# Substitutions in a nanobody designed against a DUF4128 domain-containing protein

The target was a DUF4128 domain-containing protein from Hyphomicrobiales.

Target sequence: MAAGTDAIIFKAVTDRLLALPGVLPIAAPNVVFPAAGQPLPPKYLRLAFLPNQTRQITMGNDPQQKRGLFQVSVVWPVGQGIIGALDVADQVIDHFKNQTLFASGVKITISSEPWAAGPLQEGERVQIPVTIPYIAFEPEN

Starting nanobody, numbered sequentially: QLQLVESGGGLVQAGGSMRLSCAASRNSDLPFMGWHRQAPGKQRELVAKIVNGTTYYADSVKGRFTISRDNTKNTVYLQMNSLKVEDTAVYYCAAFDRRGFGWYWGQGTQVTVSS

The predicted pose of the binder on its target:
């Protein structure tokens, strides 16, 4: 049995992120972070996965189109400015723009240039969310 | 739930070599394994990593350090050659577990390079 297409997409884009040369610790959705008994890193990446509804783009047995957003929020300590966080956000944008990923028969295209939102302060952390839009063609059986 | 155990650290003279090992408690679905280090008064920084078979190195260690992985033993190694006093740090093993999507650290091993 094949894994669900949304899970395939999330795993593939996460694998791409792990290849970022200066990758920081990764906090995945619905996962305890930091792991039990470990200190919270001062700098890290928080992931969000926002799939949209499936859009069928052809009639017949052609592959279905799936689209959504993968978000990588750059988390930085308060009081250290934002230049370092903006540099990481730019690295994430450059790492994903114009990319096509293949996983388990699914083709995943970064559908437009990723973008950063303005800095957001939450407690002792500042965040710069980078939004990465995608279109995926899932296999048909 | 994933445990990482480093070994191999210690005292070494500048110009010397040392090999670090990190054993993971589980051997599947670890697309990332790597080494970070933390020098006194500095933040933890990436040294080397293997991501799905591809190796990456920080500029400060290229040509001197080699990362390798033995998937049958679920162990990652860091061979450190031509050591410099600036390499003195606590070296931490790190892994990302694709099954639970968790990021994990080891407890660290001290490497001290004396002049």
């Amino acid at each position: 049995m094949a894994a669900g297409t949304d899970a395939i997409i999330f795993k593939a884009v996460t694998d791409r992120l792990l290849a970022l040369p200066g990758v920081l610790p990764i906090a995945a959705p619905n996962v305890v972070f930091p792991a039990a008994g470990q200190p919270l890193p001062p700098k890290y990446l928080r992931l969000a996965f926002l799939p949209n509804q499936t859009r069928q783009i052809t009639m017949g047995n052609d592959p279905q189109q799936k689209r959504g957003l993968f978000q990588v929020s750059v988390v930085w300590p308060v009081g250290q400015g934002i230049i370092g966080a903006l540099d990481v956000a730019d690295q994430v944008i450059d790492h994903f723009k114009n990319q096509t990923l293949f996983a388990s028969g699914v083709k995943i295209t970064i559908s437009s240039e990723p973008w950063a939102a303005g800095p957001l302060q939450e407690g002792e952390r500042v965040q710069i969310p980078v939004t990465i839009p995608y279109i995926a063609f899932e296999p048909e059986n | 739930q994933l445990q990482l155990v480093e070994s191999g650290g210690g005292l070494v003279q500048a110009g010397g070599s040392m090999r670090l090992s990190c054993a993971a408690s589980r051997n599947s679905d670890l697309p990332f394994m790597g080494w970070h280090r933390q020098a006194p008064g500095k933040q933890r920084e990436l040294v080397a990593k293997i991501v799905n078979g591809t190796t990456y190195y920080a500029d400060s260690v290229k040509g001197r350090f080699t990362i390798s992985r033995d998937n049958t033993k679920n162990t990652v190694y860091l061979q450190m050659n031509s050591l410099k006093v600036e390499d003195t740090a606590v070296y931490y093993c790190a892994a990302f577990d694709r099954r639970g999507f968790g990021w994990y650290w080891g407890q660290g091993t001290q490497v001290t390079v004396s002049s």

All structures and binding outcomes described here were predicted computationally, and none was measured.

## 1. Phe32Trp

Predicted binding was much weaker with Phe32Trp, in CDR1, than for the starting design. Phe32 had rested against Leu18 in a target helix, whereas the mutant could not be placed reliably on the target. The larger indole may have been hard to accommodate among the binder residues then surrounding it.

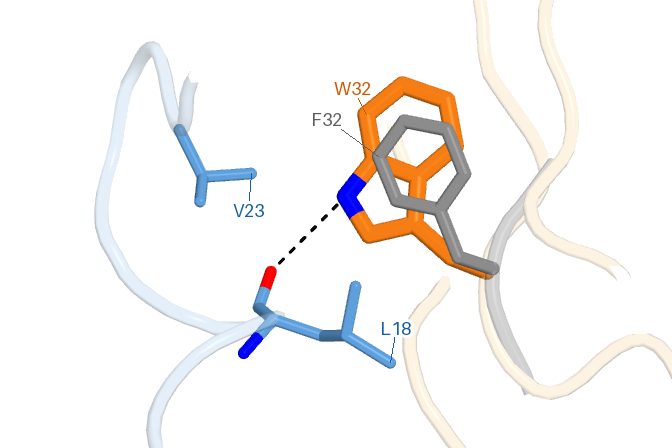
Phe32Trp, with the old side chain in gray, the new one in orange and target Leu18 and Val23 in blue. The close-ups each come from a single predicted structure, whose polar contacts are dashed; only those that persist from model to model count as bonds in the text.

## 2. Arg98Met

The CDR3 substitution Arg98Met scored far below the starting design. Arg98 had formed a salt bridge with target Asp15 and lain against target Lys11; with methionine, no dependable binding mode emerged. Methionine is long but uncharged, so losing the salt bridge without compensation was a plausible cause.

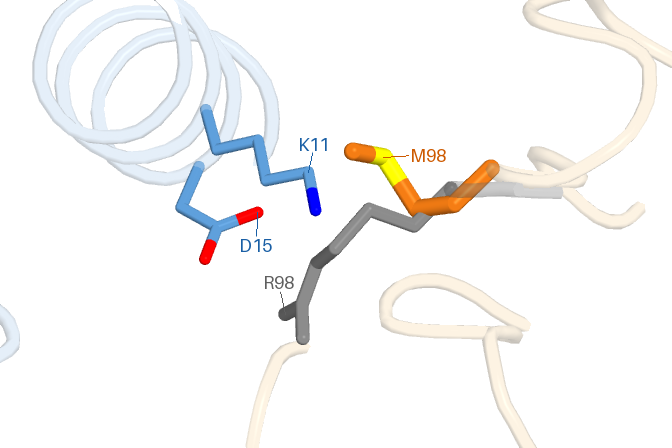
Arg98Met, superimposed on the earlier design's pose, with target Lys11 and Asp15.

## 3. Trp103Leu

Trp103Leu, in CDR3, was predicted to be highly damaging relative to the starting design. Trp103 had covered target loop residues Leu24, Pro25 and Ile26, and the modelled complex became uncertain without it. Leucine is also hydrophobic, which suggested that this patch called for the breadth of an aromatic ring.

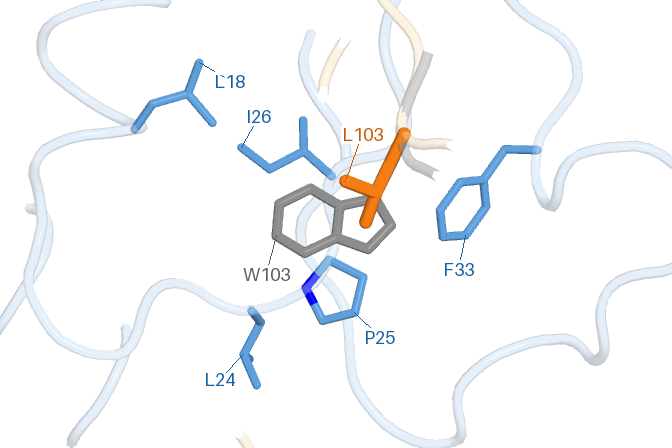
Trp103Leu beside target Leu18, Leu24, Pro25, Ile26 and Phe33.

## 4. Val51Tyr

Val51Tyr, in CDR2, was predicted to be tolerated, scoring about level with the starting design, and was not retained. Tyrosine kept valine's contacts with target Leu18 and Ala19, and also packed against target Asp15 and hydrogen-bonded to its backbone. Binder Tyr56 reached target Gly22. Losses elsewhere may have offset these gains: binder Pro31 left target Leu18, binder Trp103 left target Leu24, and binder Trp105 lost its backbone hydrogen bond to target Gln38.

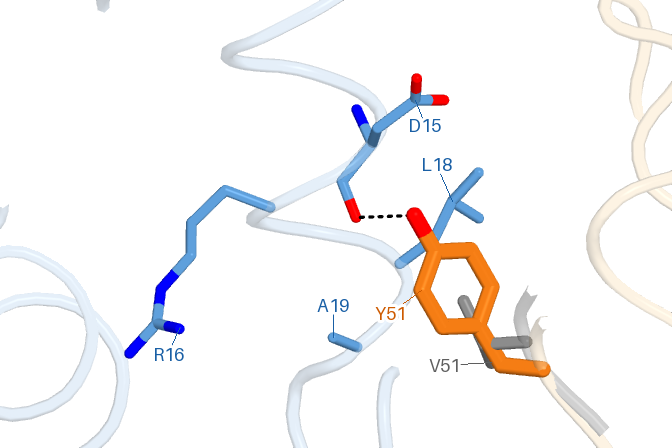
Val51Tyr with target Asp15, Arg16, Leu18 and Ala19.

## 5. Phe32Ile + Phe96Tyr + Arg98Trp

Predicted affinity decreased sharply from that of the starting design with Phe32Ile + Phe96Tyr + Arg98Trp. Originally, Phe32 had touched target Leu18, Phe96 in CDR3 had sat against target Thr14, Leu18 and Ile26, and Arg98 had paired with target Asp15. The mutant gave no trustworthy pose. Removing a ring, adding a hydroxyl at a largely nonpolar patch or losing the charge could each have contributed, but their effects were not separable.

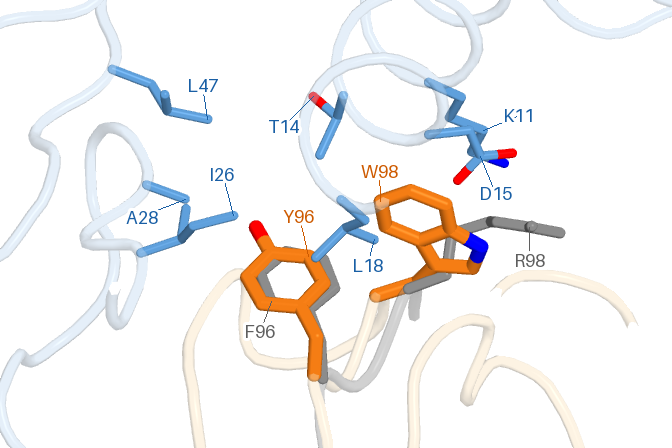
Phe96Tyr and Arg98Trp, overlaid on the earlier design's pose, with target residues including Lys11, Thr14, Asp15, Leu18 and Ile26.

## 6. Lys49Gln

Lys49Gln, in CDR2, scored above the starting design and became the best design so far. Lysine had hydrogen-bonded to the backbone of target Leu18 and Leu20 and leaned on target Val23. Glutamine instead bonded to the backbone of target Leu20, Gly22 and Val23. An amide can both donate and accept hydrogen bonds, which probably suited this loop better than lysine, a donor only. Binder Tyr56 also gained contact with target Gly22, and binder Trp103 exchanged target Leu24 for Phe33.

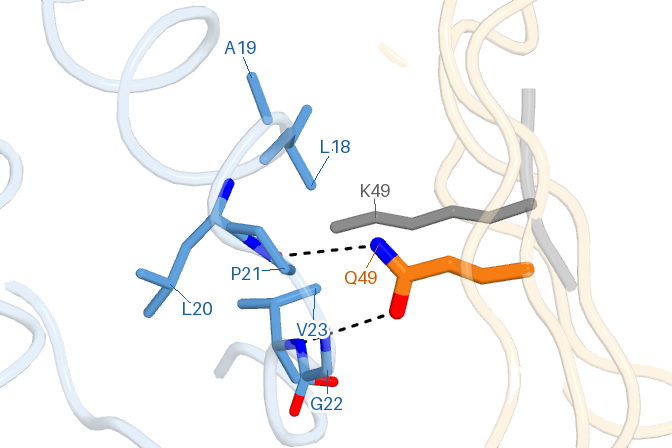
Lys49Gln alongside target residues Leu18 through Val23.

## 7. Gln49Lys + Val51Ile + Asp97Gly

Together, Gln49Lys + Val51Ile + Asp97Gly were expected to hurt binding relative to the best design so far. Lys49 resumed its earlier bonds to the backbone of target Leu18 and Leu20, and Ile51 met target Leu18 and Ala19 as valine had. CDR3 position 97 made no lasting target contact as either residue. Binder Pro31 lost target Leu18, while binder Trp103 returned from target Phe33 to Leu24. Giving up the glutamine was a likely contributor, given mutant 6, although the other substitutions were not isolated.

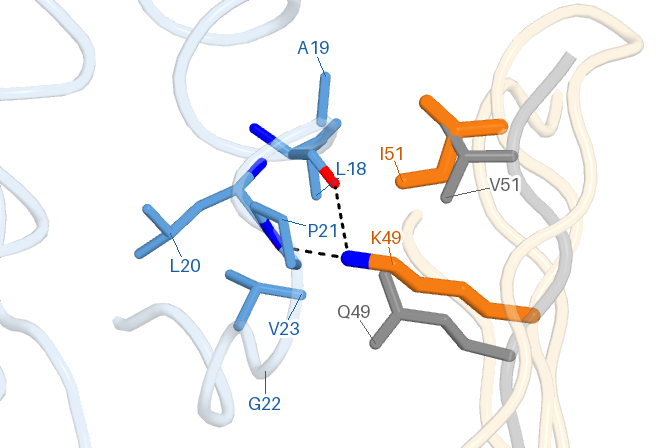
Gln49Lys and Val51Ile with the target segment from Leu18 to Val23.

## 8. Trp103Tyr

Predicted affinity increased when Trp103Tyr was added to the Gln49 design, and both substitutions were carried forward. Tyrosine contacted target Pro25, Ile26 and Phe33 just as tryptophan had, while binder Gln49 lost its hydrogen bond to the backbone of target Leu20. A smaller aromatic ring thus appeared sufficient here, but the contacts did not explain the improvement.

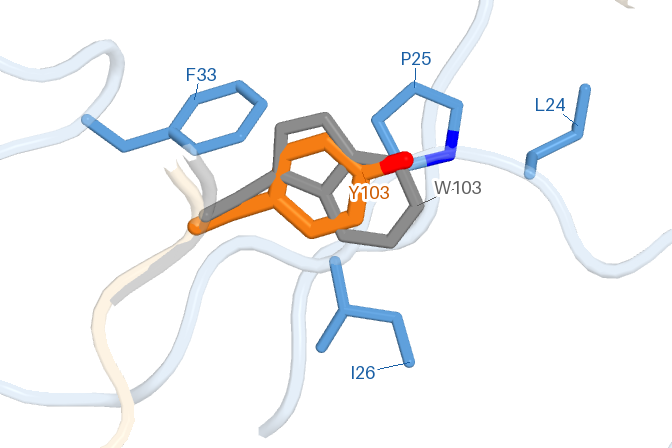
Trp103Tyr next to target Leu24, Pro25, Ile26 and Phe33.

## 9. Arg98Phe

The Arg98Phe mutant scored far below the best design so far. Arginine had both touched target Asp15 and formed a salt bridge with it. Phenylalanine spread across target Lys11, Thr14, Asp15 and Leu18, and binder Asp29 gained a salt bridge with target Lys11. In this background, the wider coverage of the helix apparently did not make up for the lost pairing with Asp15.

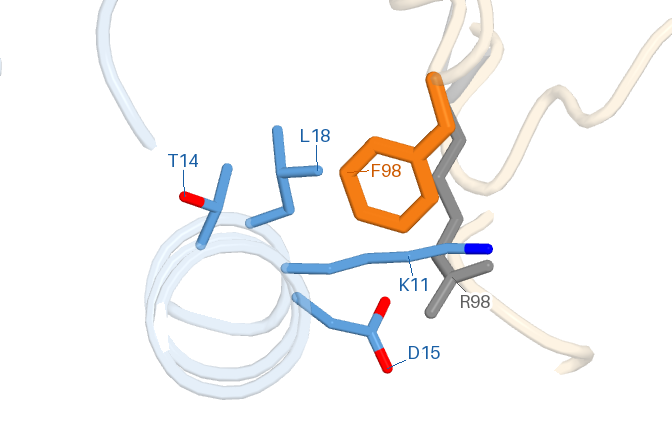
Arg98Phe with target Lys11, Thr14, Asp15 and Leu18.

## 10. Gln49Lys + Arg98Phe + Phe101Tyr

With Gln49Lys + Arg98Phe + Phe101Tyr, predicted binding was much weaker than for the best design so far. The hydrogen bonds from position 49 moved from the backbone of target Gly22 and Val23 to that of Leu18 and Leu20, and Phe98 again traded the salt bridge for packing along the helix. In CDR3, Tyr101 kept target Phe10 and Thr14 but touched Ala28 in place of Lys11. Hydrogen bonds appeared from binder Asn52 to target Asp15 and from binder Trp105 to target Gln38, while binder Tyr103 lost target Phe33. Lys49 and Phe98 had each already been unfavorable, so the effect of Tyr101 could not be judged.

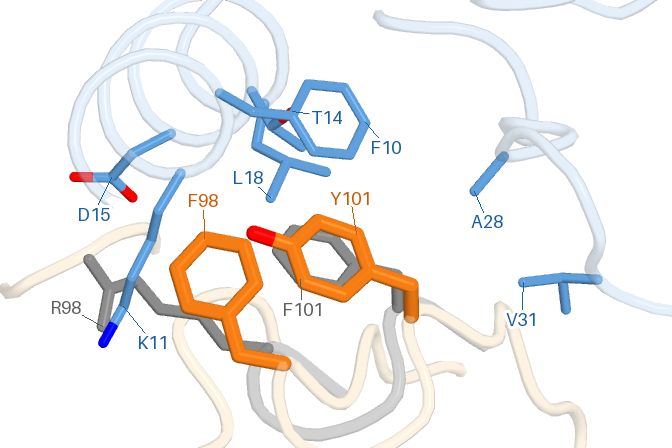
Arg98Phe and Phe101Tyr among target Phe10, Lys11, Thr14, Asp15, Leu18, Ala28 and Val31.

## 11. Gln49Val

Gln49Val was predicted to be severely damaging to the best design so far. Glutamine had lain against target Gly22 and hydrogen-bonded to the backbone of target Gly22 and Val23; the valine mutant had no well-defined placement. A short, nonpolar side chain cannot make these bonds, which probably accounted for the decline.

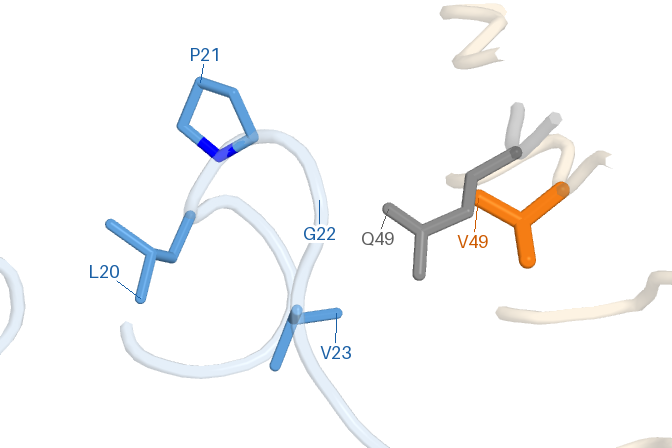
Gln49Val near target Leu20, Pro21, Gly22 and Val23.

## 12. Tyr103Leu

Tyr103Leu greatly decreased predicted affinity compared with the best design so far. Tyrosine had rested on target Pro25, Ile26 and Phe33, and leucine again left the complex unresolved. Together with mutants 3 and 8, this suggested that a flat aromatic face mattered more here than hydrophobicity alone.

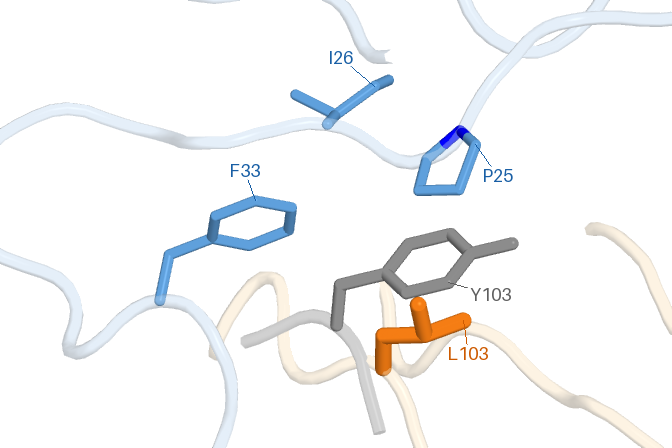
Tyr103Leu with target Pro25, Ile26 and Phe33.

## 13. Val51Trp

Val51Trp was expected to help binding, and it joined Gln49 and Tyr103 in the best design so far. In the preceding design, valine had reached only target Leu18, whereas tryptophan extended over target Asp15, Leu18 and Ala19. Binder Arg98 stopped packing against Asp15 but kept the salt bridge. Tyrosine had reached the same residues without benefit in mutant 4, so the gain may have reflected the broader indole surface or the substitutions acquired since then.

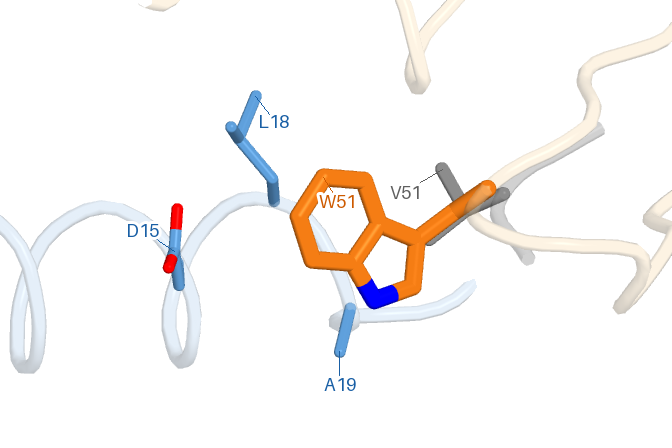
Val51Trp beside target Asp15, Leu18 and Ala19.

## 14. Phe32Trp + Arg98Phe + Gly100Thr

The combination Phe32Trp + Arg98Phe + Gly100Thr scored above the best design so far, and all three substitutions were kept. Trp32 retained phenylalanine's contacts with target Leu18 and Val23. Phe98 replaced the salt bridge with packing against target Lys11, Thr14, Asp15 and Leu18, and Thr100 in CDR3, like glycine, only grazed target Val31. Binder Pro31 regained target Leu18, and binder Trp51 added a hydrogen bond to the backbone of target Asp15. Binder Gln49 recovered its bond to the backbone of target Leu20 but no longer packed against target Gly22.

Phe32Trp and Arg98Phe had each been strongly unfavorable alone in earlier backgrounds. One interpretation was that Trp51 now gave target Asp15 a polar partner, making the arginine dispensable. The new substitutions may also have depended on each other, and none could be credited individually.

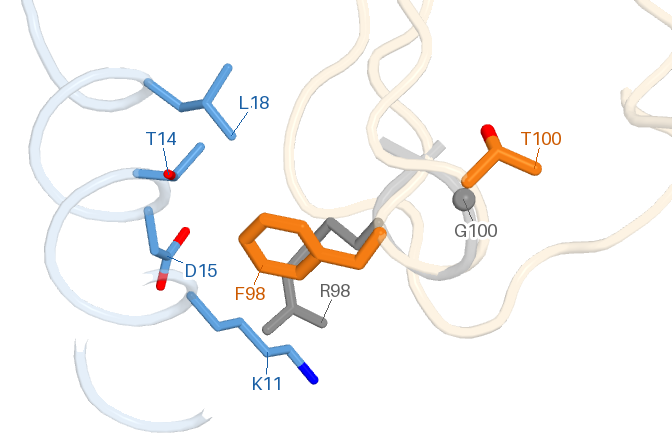
Arg98Phe and Gly100Thr with target Lys11, Thr14, Asp15 and Leu18.

## 15. Phe96Ile

Predicted binding was far weaker after Phe96Ile was introduced into the best design so far. Phe96 had spanned Thr14 and Leu18 of the target helix and Ile26 of the target loop. Isoleucine made no persistent contact, and the binder shifted on the target. Binder Phe98, Phe101 and Tyr104 lost target Thr14, Ala28 and Ala35, respectively. The ring probably anchored CDR3 in a way that the shorter, branched side chain could not.

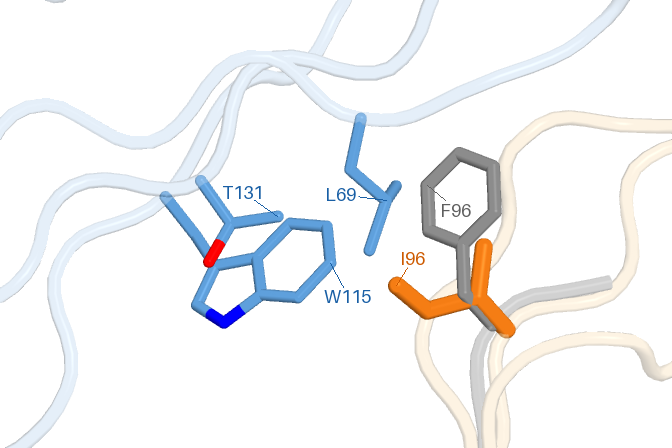
Phe96Ile, with the earlier binder superimposed on the mutant's pose, and target Leu69, Trp115 and Thr131.

## 16. Gln49Lys + Trp51Val + Thr100Gly

Gln49Lys + Trp51Val + Thr100Gly scored far below the best design so far. Gln49 had bonded to the target loop backbone and touched target Pro21, Trp51 had hydrogen-bonded to target Asp15 while covering target Leu18 and Ala19, and Thr100 had been marginal to the interface. No reliable complex was obtained with the starting residues restored. Trp32 and Phe98 were still present, consistent with their needing support from at least one of the reverted positions.

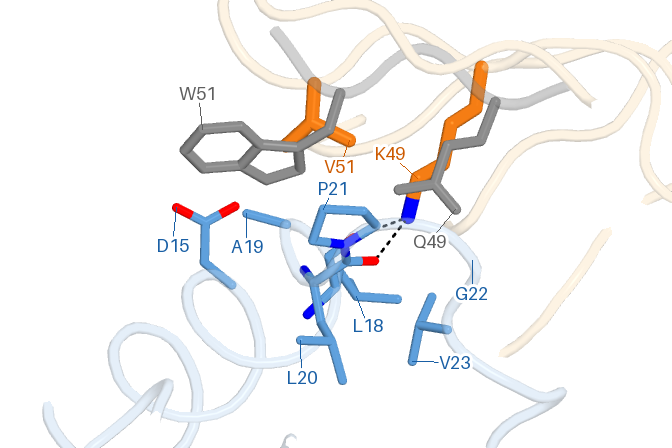
Gln49Lys and Trp51Val with target Asp15 and Leu18 through Val23.

## Final design

Mutant 14 was the best overall. It carried Phe32Trp + Lys49Gln + Val51Trp + Arg98Phe + Gly100Thr + Trp103Tyr, scored far above the starting design and had a confidently predicted interface.

Final sequence: QLQLVESGGGLVQAGGSMRLSCAASRNSDLPWMGWHRQAPGKQRELVAQIWNGTTYYADSVKGRFTISRDNTKNTVYLQMNSLKVEDTAVYYCAAFDFRTFGYYWGQGTQVTVSS

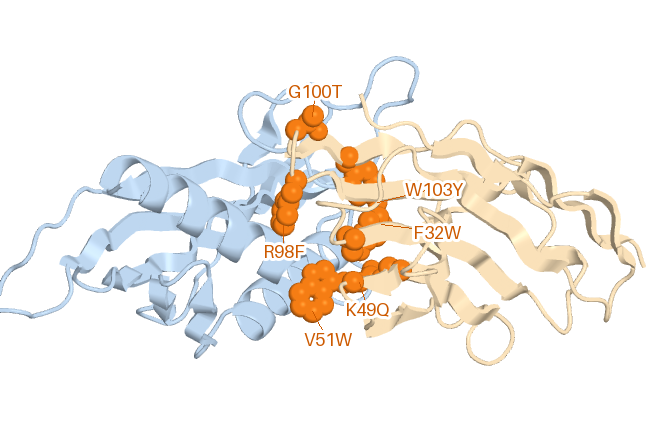
The whole final complex, with the target in pale blue, the binder in pale orange and the side chains that differ from the start as orange spheres.

## What the predictions favored

The predictions favored aromatic coverage of the target helix from Phe10 to Ala19. Binder Trp32, Trp51, Phe96 and Phe98 converged on target Leu18, while binder Phe101 covered target Phe10, Lys11 and Thr14. Phe96 also reached the loop at target Ile26, and Trp51 supplied hydrogen bonding to target Asp15.

Along the target loop, the preferred residues were glutamine at binder position 49, whose amide engaged the backbone from Leu20 to Val23, and an aromatic at position 103, with tyrosine ahead of tryptophan against target Pro25 and Phe33. Binder Tyr56, Tyr104 and Trp105 added further loop contacts but were never varied.

The predictions argued against aliphatic replacements for the rings at binder positions 96 and 103, and against valine or lysine at position 49. Trp32 and Phe98 appeared in an improved design only together and alongside Gln49, Trp51 and Thr100. Without that setting, the predictions favored keeping binder Phe32 and the salt bridge from Arg98 to target Asp15.